# Minibinder substitutions against a cupin domain-containing protein

The target is a cupin domain-containing protein from Alphaproteobacteria.

Target sequence: MPEPEARLFPPSRGVPNNPSLPVLIYKAALPADPKAMEEHIGANGWECRWRNGIYDFHHFHSTAHEALGIARGTARVRLGGEEGAEFALGPGDVLVLPAGPGHKKIAGSADFLVVGAYPPGQDYEIEKPNSATLNLSLQAIAKVPLPESDPVGGTQGALTRLWKG

Starting binder sequence: RPARTRRELRRLLRRIARHLRRKYGNVLTPIGRRVLFRIMRRIAAEHGGMTSAAGYRLALALISRFPAFQNEAQFDSFLADLRDEFGILR

Backbone model:
């Protein structure tokens, strides 16, 4: 079972990020095929809701955890706000975002295709950096229930060890 | 006349999902369609049907939850589609 890179992002410039739960980055951990990827993530209890891309503006979700599986192509993304870090994503990678971390696509191949998945019952709307609402966003983030399983590794996956309430 | 029954909203959902795939390359999975349908029913109930105001809320839900658009021009094009092809935004 592959281990992810784990990266913690504290609040920064109107982006709450998640001070307690790290972003998890799995490299080439799932089949680079949208249907096979959806079947795997779905078998691990996460709802695969769409196939598309990542927006090219910074945004976050304060009420839901998110898994982004890279089914085709490549991208560079920025995580953790504009002062955060860049990461390269390629086929089979899975980016697991707890509620909070900012993200945006900086560049990507024309065929870049992402499977978007969420724990059951969790909904959100896109939020943009906003210093006036930062504390409300942090309060909402703290209330999002932890999932029972890792979208890549299931009930024995790294998420169940790395995401502690 | 604004769609409001479960059957009318489900038919509208199928048309929107097909349109998103064909024009924008966005695929709503079966689970994603169920999530969107729940949202559509809530919005329609709050507005007495898929009125213009409800349609705009639906467009915002799509851009927010199902990253269907990469830029403002695609979002504006979809709003025009809702007006011109679906008769929702008048």

All structures and binding outcomes here are predictions from modelled interfaces, not measurements.

## Thr29→Asp and Ala68→Val

The mutant combining Thr29→Asp and Ala68→Val was a far poorer predicted binder than its parent, the starting design. Thr29, in a binder loop, had nestled against the target's strand residues Cys48 and Arg49 and hydrogen-bonded to their backbone. Ala68, in another loop, only grazed the target's Asn52 and Tyr55. The mutant could not be placed reliably, so its contacts were unknown. Burying a carboxylate against a strand may have been costly, but this pair alone could not assign the loss.

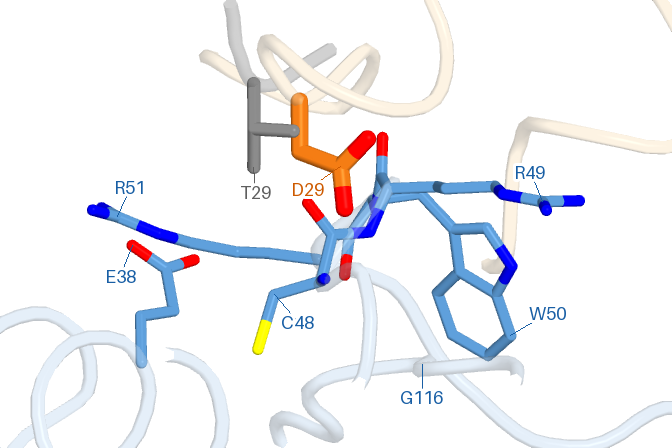
Thr29→Asp overlaid on the parent's pose near target Cys48, Arg49 and Trp50, with the old side chain gray, the new one orange and target residues blue. These views use one predicted model apiece and draw its polar contacts as dashes; only those that persist from model to model count as bonds in the text.

## Gly32→Arg and Phe66→Tyr

Computed binding fell sharply with Gly32→Arg and Phe66→Tyr. Gly32, in the binder's second helix, had been just within reach of the target's Arg49, while the loop residue Phe66 rested against the target's Trp50. No dependable binding mode emerged. Arginine may have added bulk and like charge beside Arg49, or tyrosine's hydroxyl may have disturbed the aromatic contact.

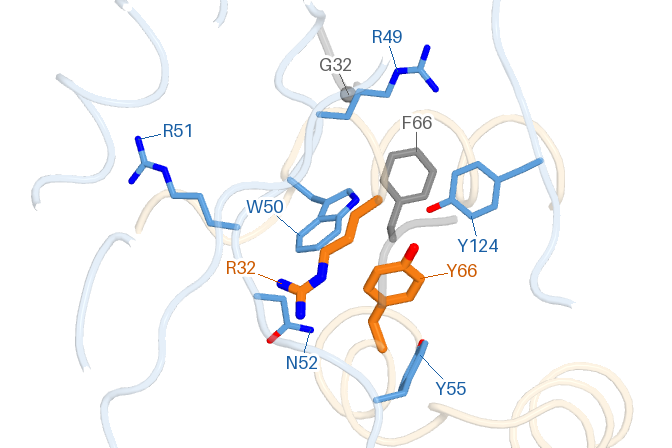
Gly32→Arg and Phe66→Tyr overlaid on the parent's pose, with target Arg49, Trp50 and Tyr55.

## Gln70→Phe

With Gln70→Phe, the modelled interface deteriorated severely. The binder's Gln70 had lightly touched the target's loop at Asn52, Gly53, Ile54 and Asp56, as well as Lys105. The mutant's placement was too uncertain to give new contacts, but a rigid, nonpolar ring plausibly suited these largely polar surroundings less than a flexible amide did.

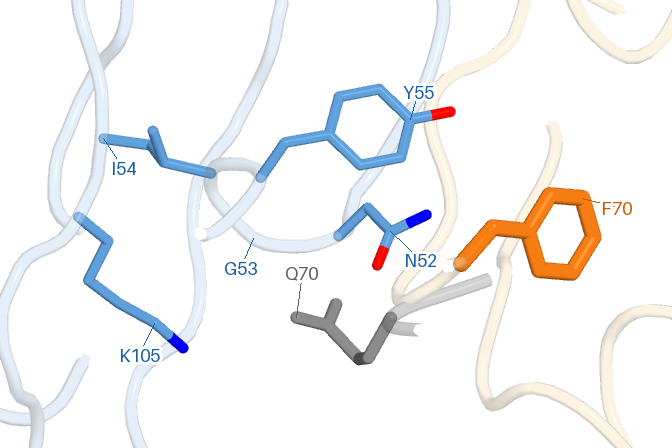
Gln70→Phe beside target Asn52, Gly53, Ile54 and Lys105.

## Gly32→Trp

The Gly32→Trp mutant was predicted to bind much more weakly, and it too lacked a credible docked arrangement. Here position 32 changed alone and gained no charge. Size was therefore the simplest explanation covering both tryptophan and arginine: glycine may have let the helix approach the target's Arg49 where a large side chain had no room.

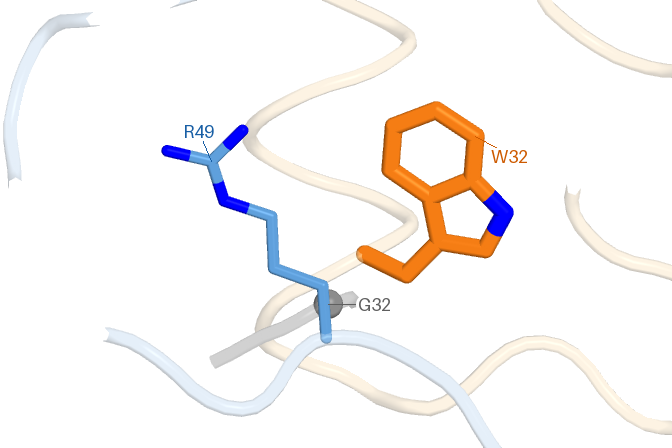
Gly32→Trp next to target Arg49.

## Ala68→Val

On its own, Ala68→Val left computed binding essentially unchanged, and the parent was kept. In place of alanine's marginal contacts, Val68 hydrogen-bonded to the target's Asn52 through its backbone, a bond requiring no particular side chain. Since valine was tolerated, the first mutant's large loss probably came from Thr29→Asp.

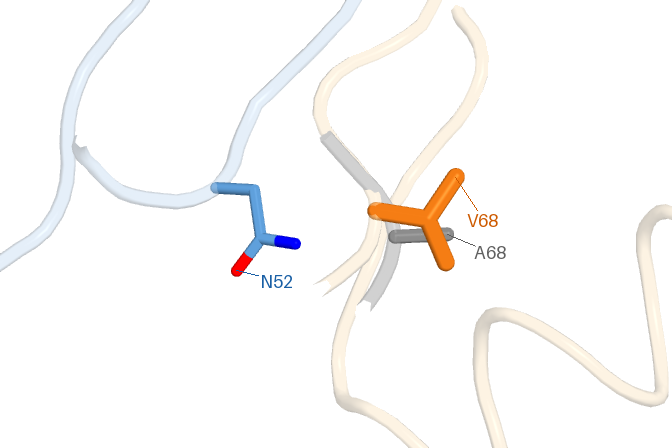
Ala68→Val next to target Asn52.

## Phe66→Tyr and Phe69→Met

Pairing Phe66→Tyr with Phe69→Met gave a poorer predicted binder. Tyr66 gave up phenylalanine's contact with the target's Trp50 and only brushed Asn52. Met69, like Phe69, stayed at the fringe of the target's Asn52 and Tyr55.

Elsewhere, the binder's Ile39 and Arg57 reached the target's Asp123 and Glu125, respectively, but Asn26, Thr29 and Ser64 lost packing, and the binder's Arg38 came close to the like-charged target Arg49. This suggested an unfavorable shift of the binder, attributable to neither substitution alone.

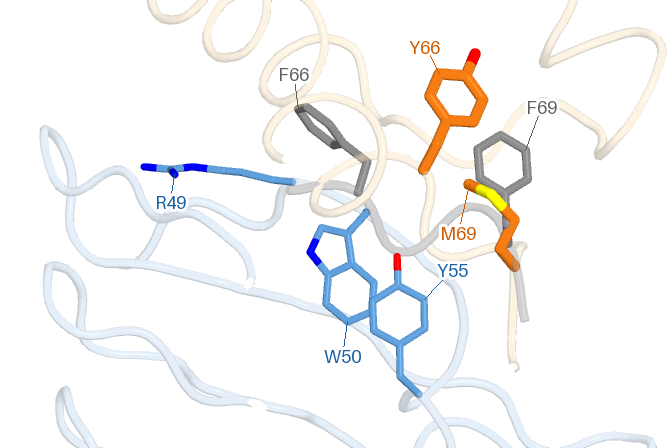
Phe66→Tyr and Phe69→Met with target Arg49, Trp50 and Tyr55.

## Arg65→Tyr

Computed binding went down with Arg65→Tyr. From the binder's third helix, arginine had formed a salt bridge with the target's Glu125, lain against Tyr124 and hydrogen-bonded to that residue's backbone. Tyrosine kept only the bond from its own backbone to Tyr124 and leaned against Asp123, while the binder's Ser64 gained a backbone bond to Tyr124. A neutral ring probably complemented this acidic loop less well than a long, positive side chain.

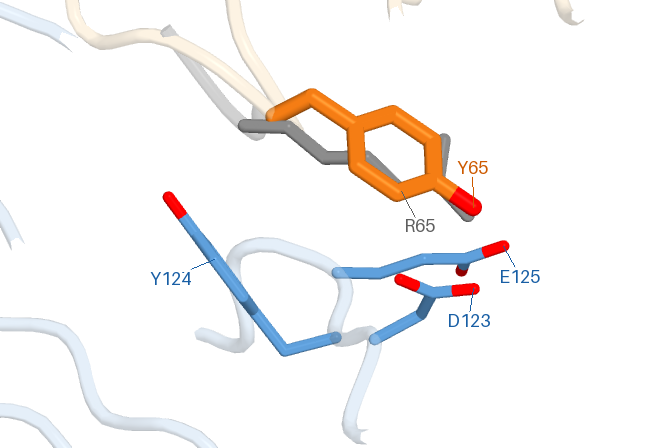
Arg65→Tyr with target Asp123, Tyr124 and Glu125.

## Asn26→Met and Val35→Leu

Asn26→Met together with Val35→Leu produced a far better predicted binder, which became the parent. Both positions kept their partners: loop residue 26 lay against the target's Asn52, and residue 35, in the second helix, against Arg49. Longer nonpolar side chains may have fitted these surfaces more snugly, including the aliphatic stem of Arg49.

The contacts themselves did not explain the gain. Ser64 actually lost its packing with the target's Ile126, and Arg65 its side-chain bond and packing with Tyr124. Neither substitution was tested separately.

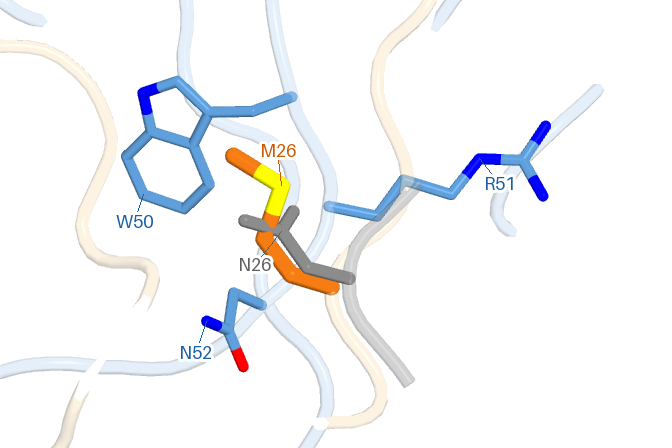
Asn26→Met with target Trp50, Arg51 and Asn52.

## Ser64→Gln

The Ser64→Gln mutant was predicted to bind about as tightly as the parent and was not carried forward. At this third-helix position, both residues touched the target's Glu125 and bonded to the backbone of Ile126 through main chain and side chain alike. The longer amide apparently just reproduced what serine's hydroxyl did.

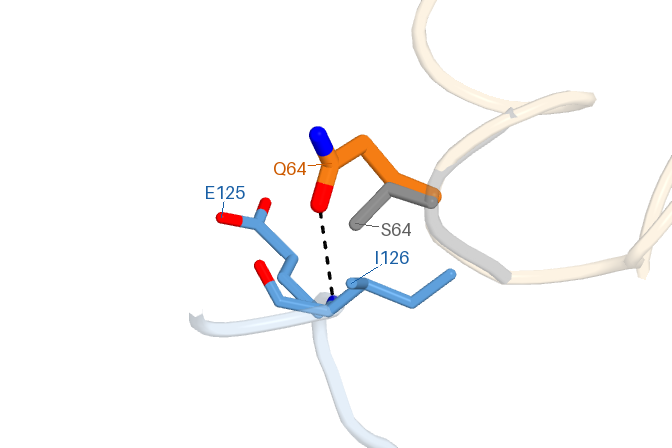
Ser64→Gln beside target Glu125 and Ile126.

## Leu28→Val and Gln70→Leu

The modelled interface deteriorated with Leu28→Val and Gln70→Leu. Loop residue 28 made only glancing contact with the target's Arg49 before and after. Leu70 retained a faint touch on the target's Tyr55 but lost glutamine's light contacts with Asn52, Ile54, Asp56 and Lys105. The binder's Ser64 also lost its side-chain bond to Ile126. Together with Gln70→Phe, this suggested a polar preference at position 70, although Val28 may have contributed.

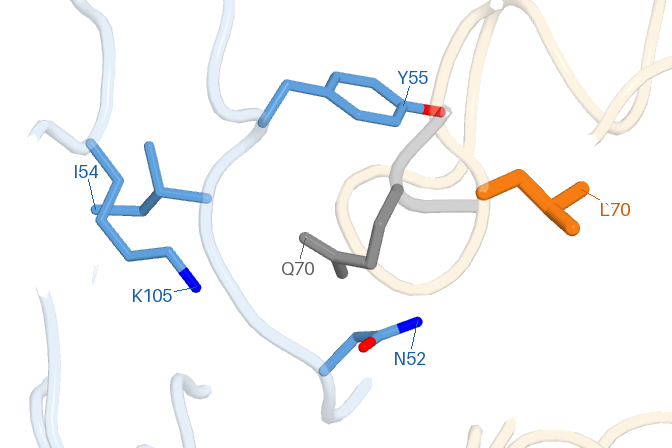
Gln70→Leu with target Asn52, Ile54, Tyr55 and Lys105.

## Pro67→Asn

Computed binding went up with Pro67→Asn, and this mutant became the parent. In the loop after the binder's third helix, asparagine preserved proline's packing against the target's Trp50 and Tyr55 and its backbone bond to Asn52. It also hydrogen-bonded to the backbone of the target's Gly53, which proline's side chain could not do. Adding a polar contact while keeping the aromatic ones likely accounted for the gain.

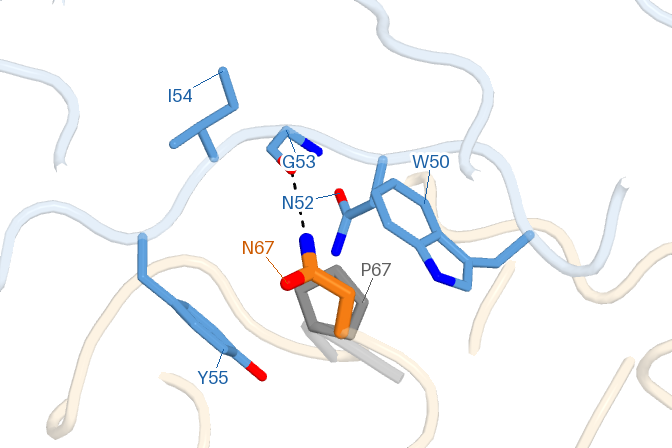
Pro67→Asn among target Trp50, Asn52, Gly53 and Tyr55.

## Leu28→Ile and Leu62→Phe

The mutant carrying Leu28→Ile and Leu62→Phe was predicted to bind more weakly. Both sites remained peripheral, residue 28 near the target's Arg49 and third-helix residue 62 near Tyr55. The binder's Leu35 and Phe66 gained packing with the target's Asp123 and Trp50, respectively, but backbone bonds from Ser64 to Ile126 and from Ala68 to Asn52 disappeared. The effect was probably indirect, and the two substitutions could not be separated.

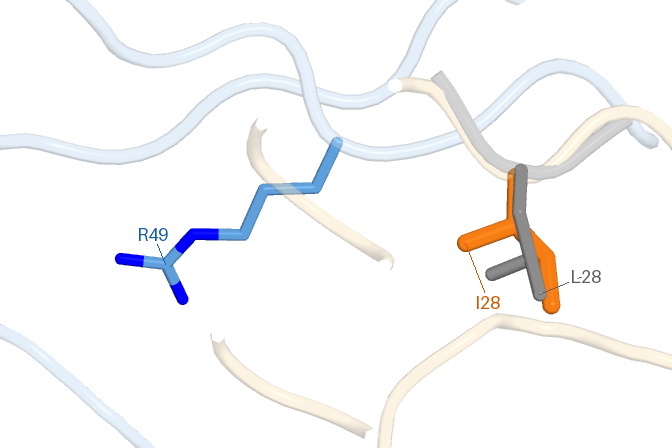
Leu28→Ile next to target Arg49.

## Ile63→Phe

Ile63→Phe improved the modelled interface and was carried into the parent. Isoleucine, in the third helix, had rested against the target's Tyr55 and bonded to it through the binder's backbone. Phenylalanine kept both interactions and also reached the target's Phe57 and Ile126, apparently filling a hydrophobic patch that isoleucine only partly covered.

The binder's Phe69 gained a backbone bond to Asn52, and Gln70 a main-chain pairing with Asp56, while Ser64 lost its side-chain bond to Ile126.

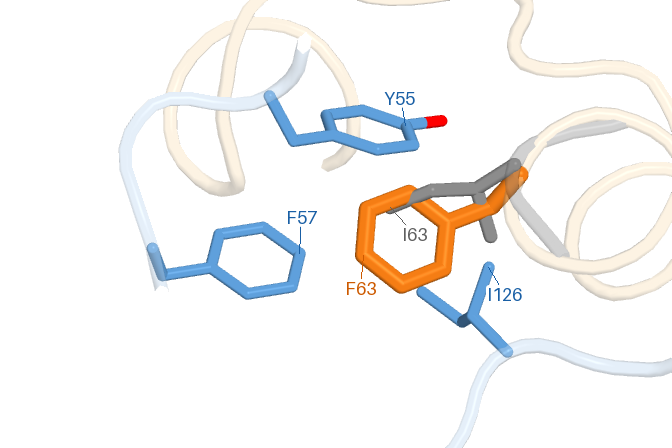
Ile63→Phe with target Tyr55, Phe57 and Ile126.

## Val27→Tyr

Val27→Tyr made no appreciable difference to computed binding, so valine stayed. Both versions of this binder loop residue lay against the target's Arg51 and paired with it backbone to backbone. The ring found no new partner, suggesting that the main chain mattered more here than side-chain size.

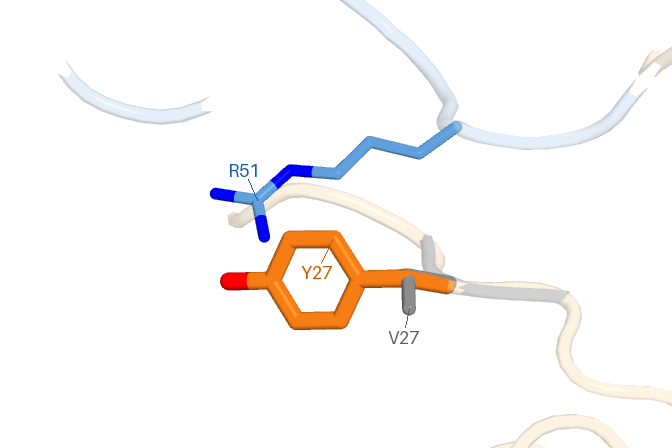
Val27→Tyr next to target Arg51.

## Thr29→Val and Ser64→Asp

With Thr29→Val and Ser64→Asp, predicted binding stayed about level, and the parent was retained. Val29 lost threonine's side-chain bonds to the target's backbone but kept the main-chain pairing with Arg49, still fitted against Cys48, Arg49 and Trp50, and added contact with Glu38. Asp64 kept serine's contact with Glu125 and backbone bond to Ile126, and now also rested against Ile126.

Unless the substitutions offset each other, the hydroxyl at position 29 was dispensable. Aspartate's charge or shape then better explained the earlier loss there.

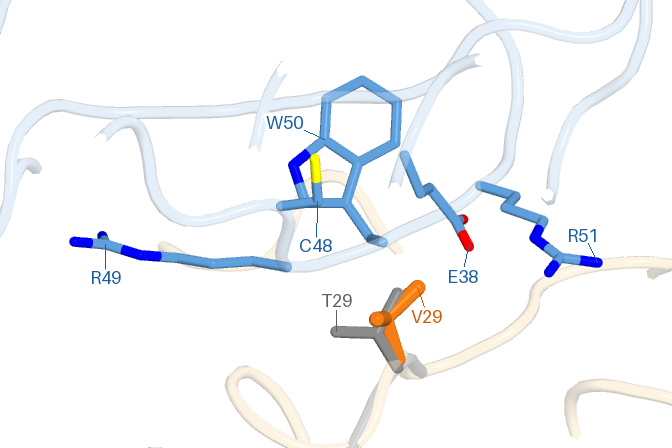
Thr29→Val with target Glu38, Cys48, Arg49 and Trp50.

## The final design

The best design carried Asn26→Met, Val35→Leu, Pro67→Asn and Ile63→Phe. It was a far better predicted binder than the starting design, with a confidently modelled interface.

Final binder sequence: RPARTRRELRRLLRRIARHLRRKYGMVLTPIGRRLLFRIMRRIAAEHGGMTSAAGYRLALALFSRFNAFQNEAQFDSFLADLRDEFGILR

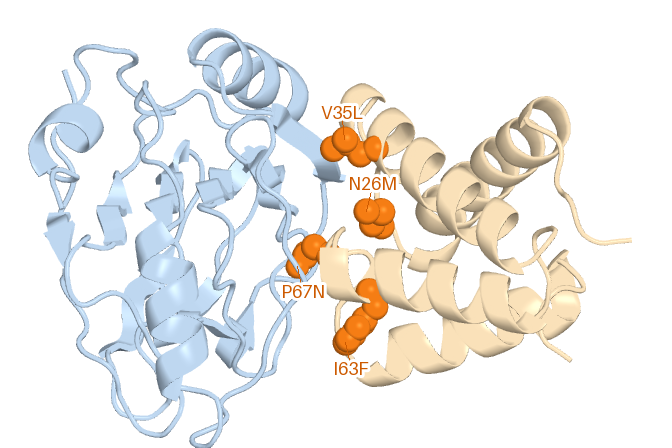
The whole final complex, with the target pale blue, the binder pale orange and side chains that differ from the start as orange spheres.

## What the predictions favored

Along the target's strand from Glu47 to Arg51, the predictions favored backbone pairing through binder positions 27 and 29, flanked by nonpolar side chains: Ile31 on Glu47, Leu35 on Arg49 and Met26 on the adjoining Asn52. Leu35 and Met26 were supported only as a pair. Position 27 accepted valine or tyrosine, and position 29 appeared to suit a compact, neutral, branched residue.

Around the target's Tyr55, they favored an aromatic ring at binder position 63, spanning Tyr55, Phe57 and Ile126, and asparagine at 67, combining packing with a bond to Gly53. The backbones of residues 68 and 69 bonded to Asn52 and Tyr55. Position 70 appeared to need a polar side chain, and in the final model Gln70 bonded to Asn52 and Lys105.

At the target's loop from Tyr124 to Lys128, arginine was preferred to tyrosine at binder position 65, though its salt bridge was absent from the final model. Position 64 tolerated different polar residues while its backbone paired with Ile126, and the binder's Glu72 formed a salt bridge with Lys128.

The clearest things to avoid were bulk at binder position 32, hydrophobic residues at 70 and, by inference, aspartate at 29. Tyrosine at 66, methionine at 69, phenylalanine at 62 and valine or isoleucine at 28 appeared only in double mutants with weaker predicted binding, so their individual effects remained unresolved.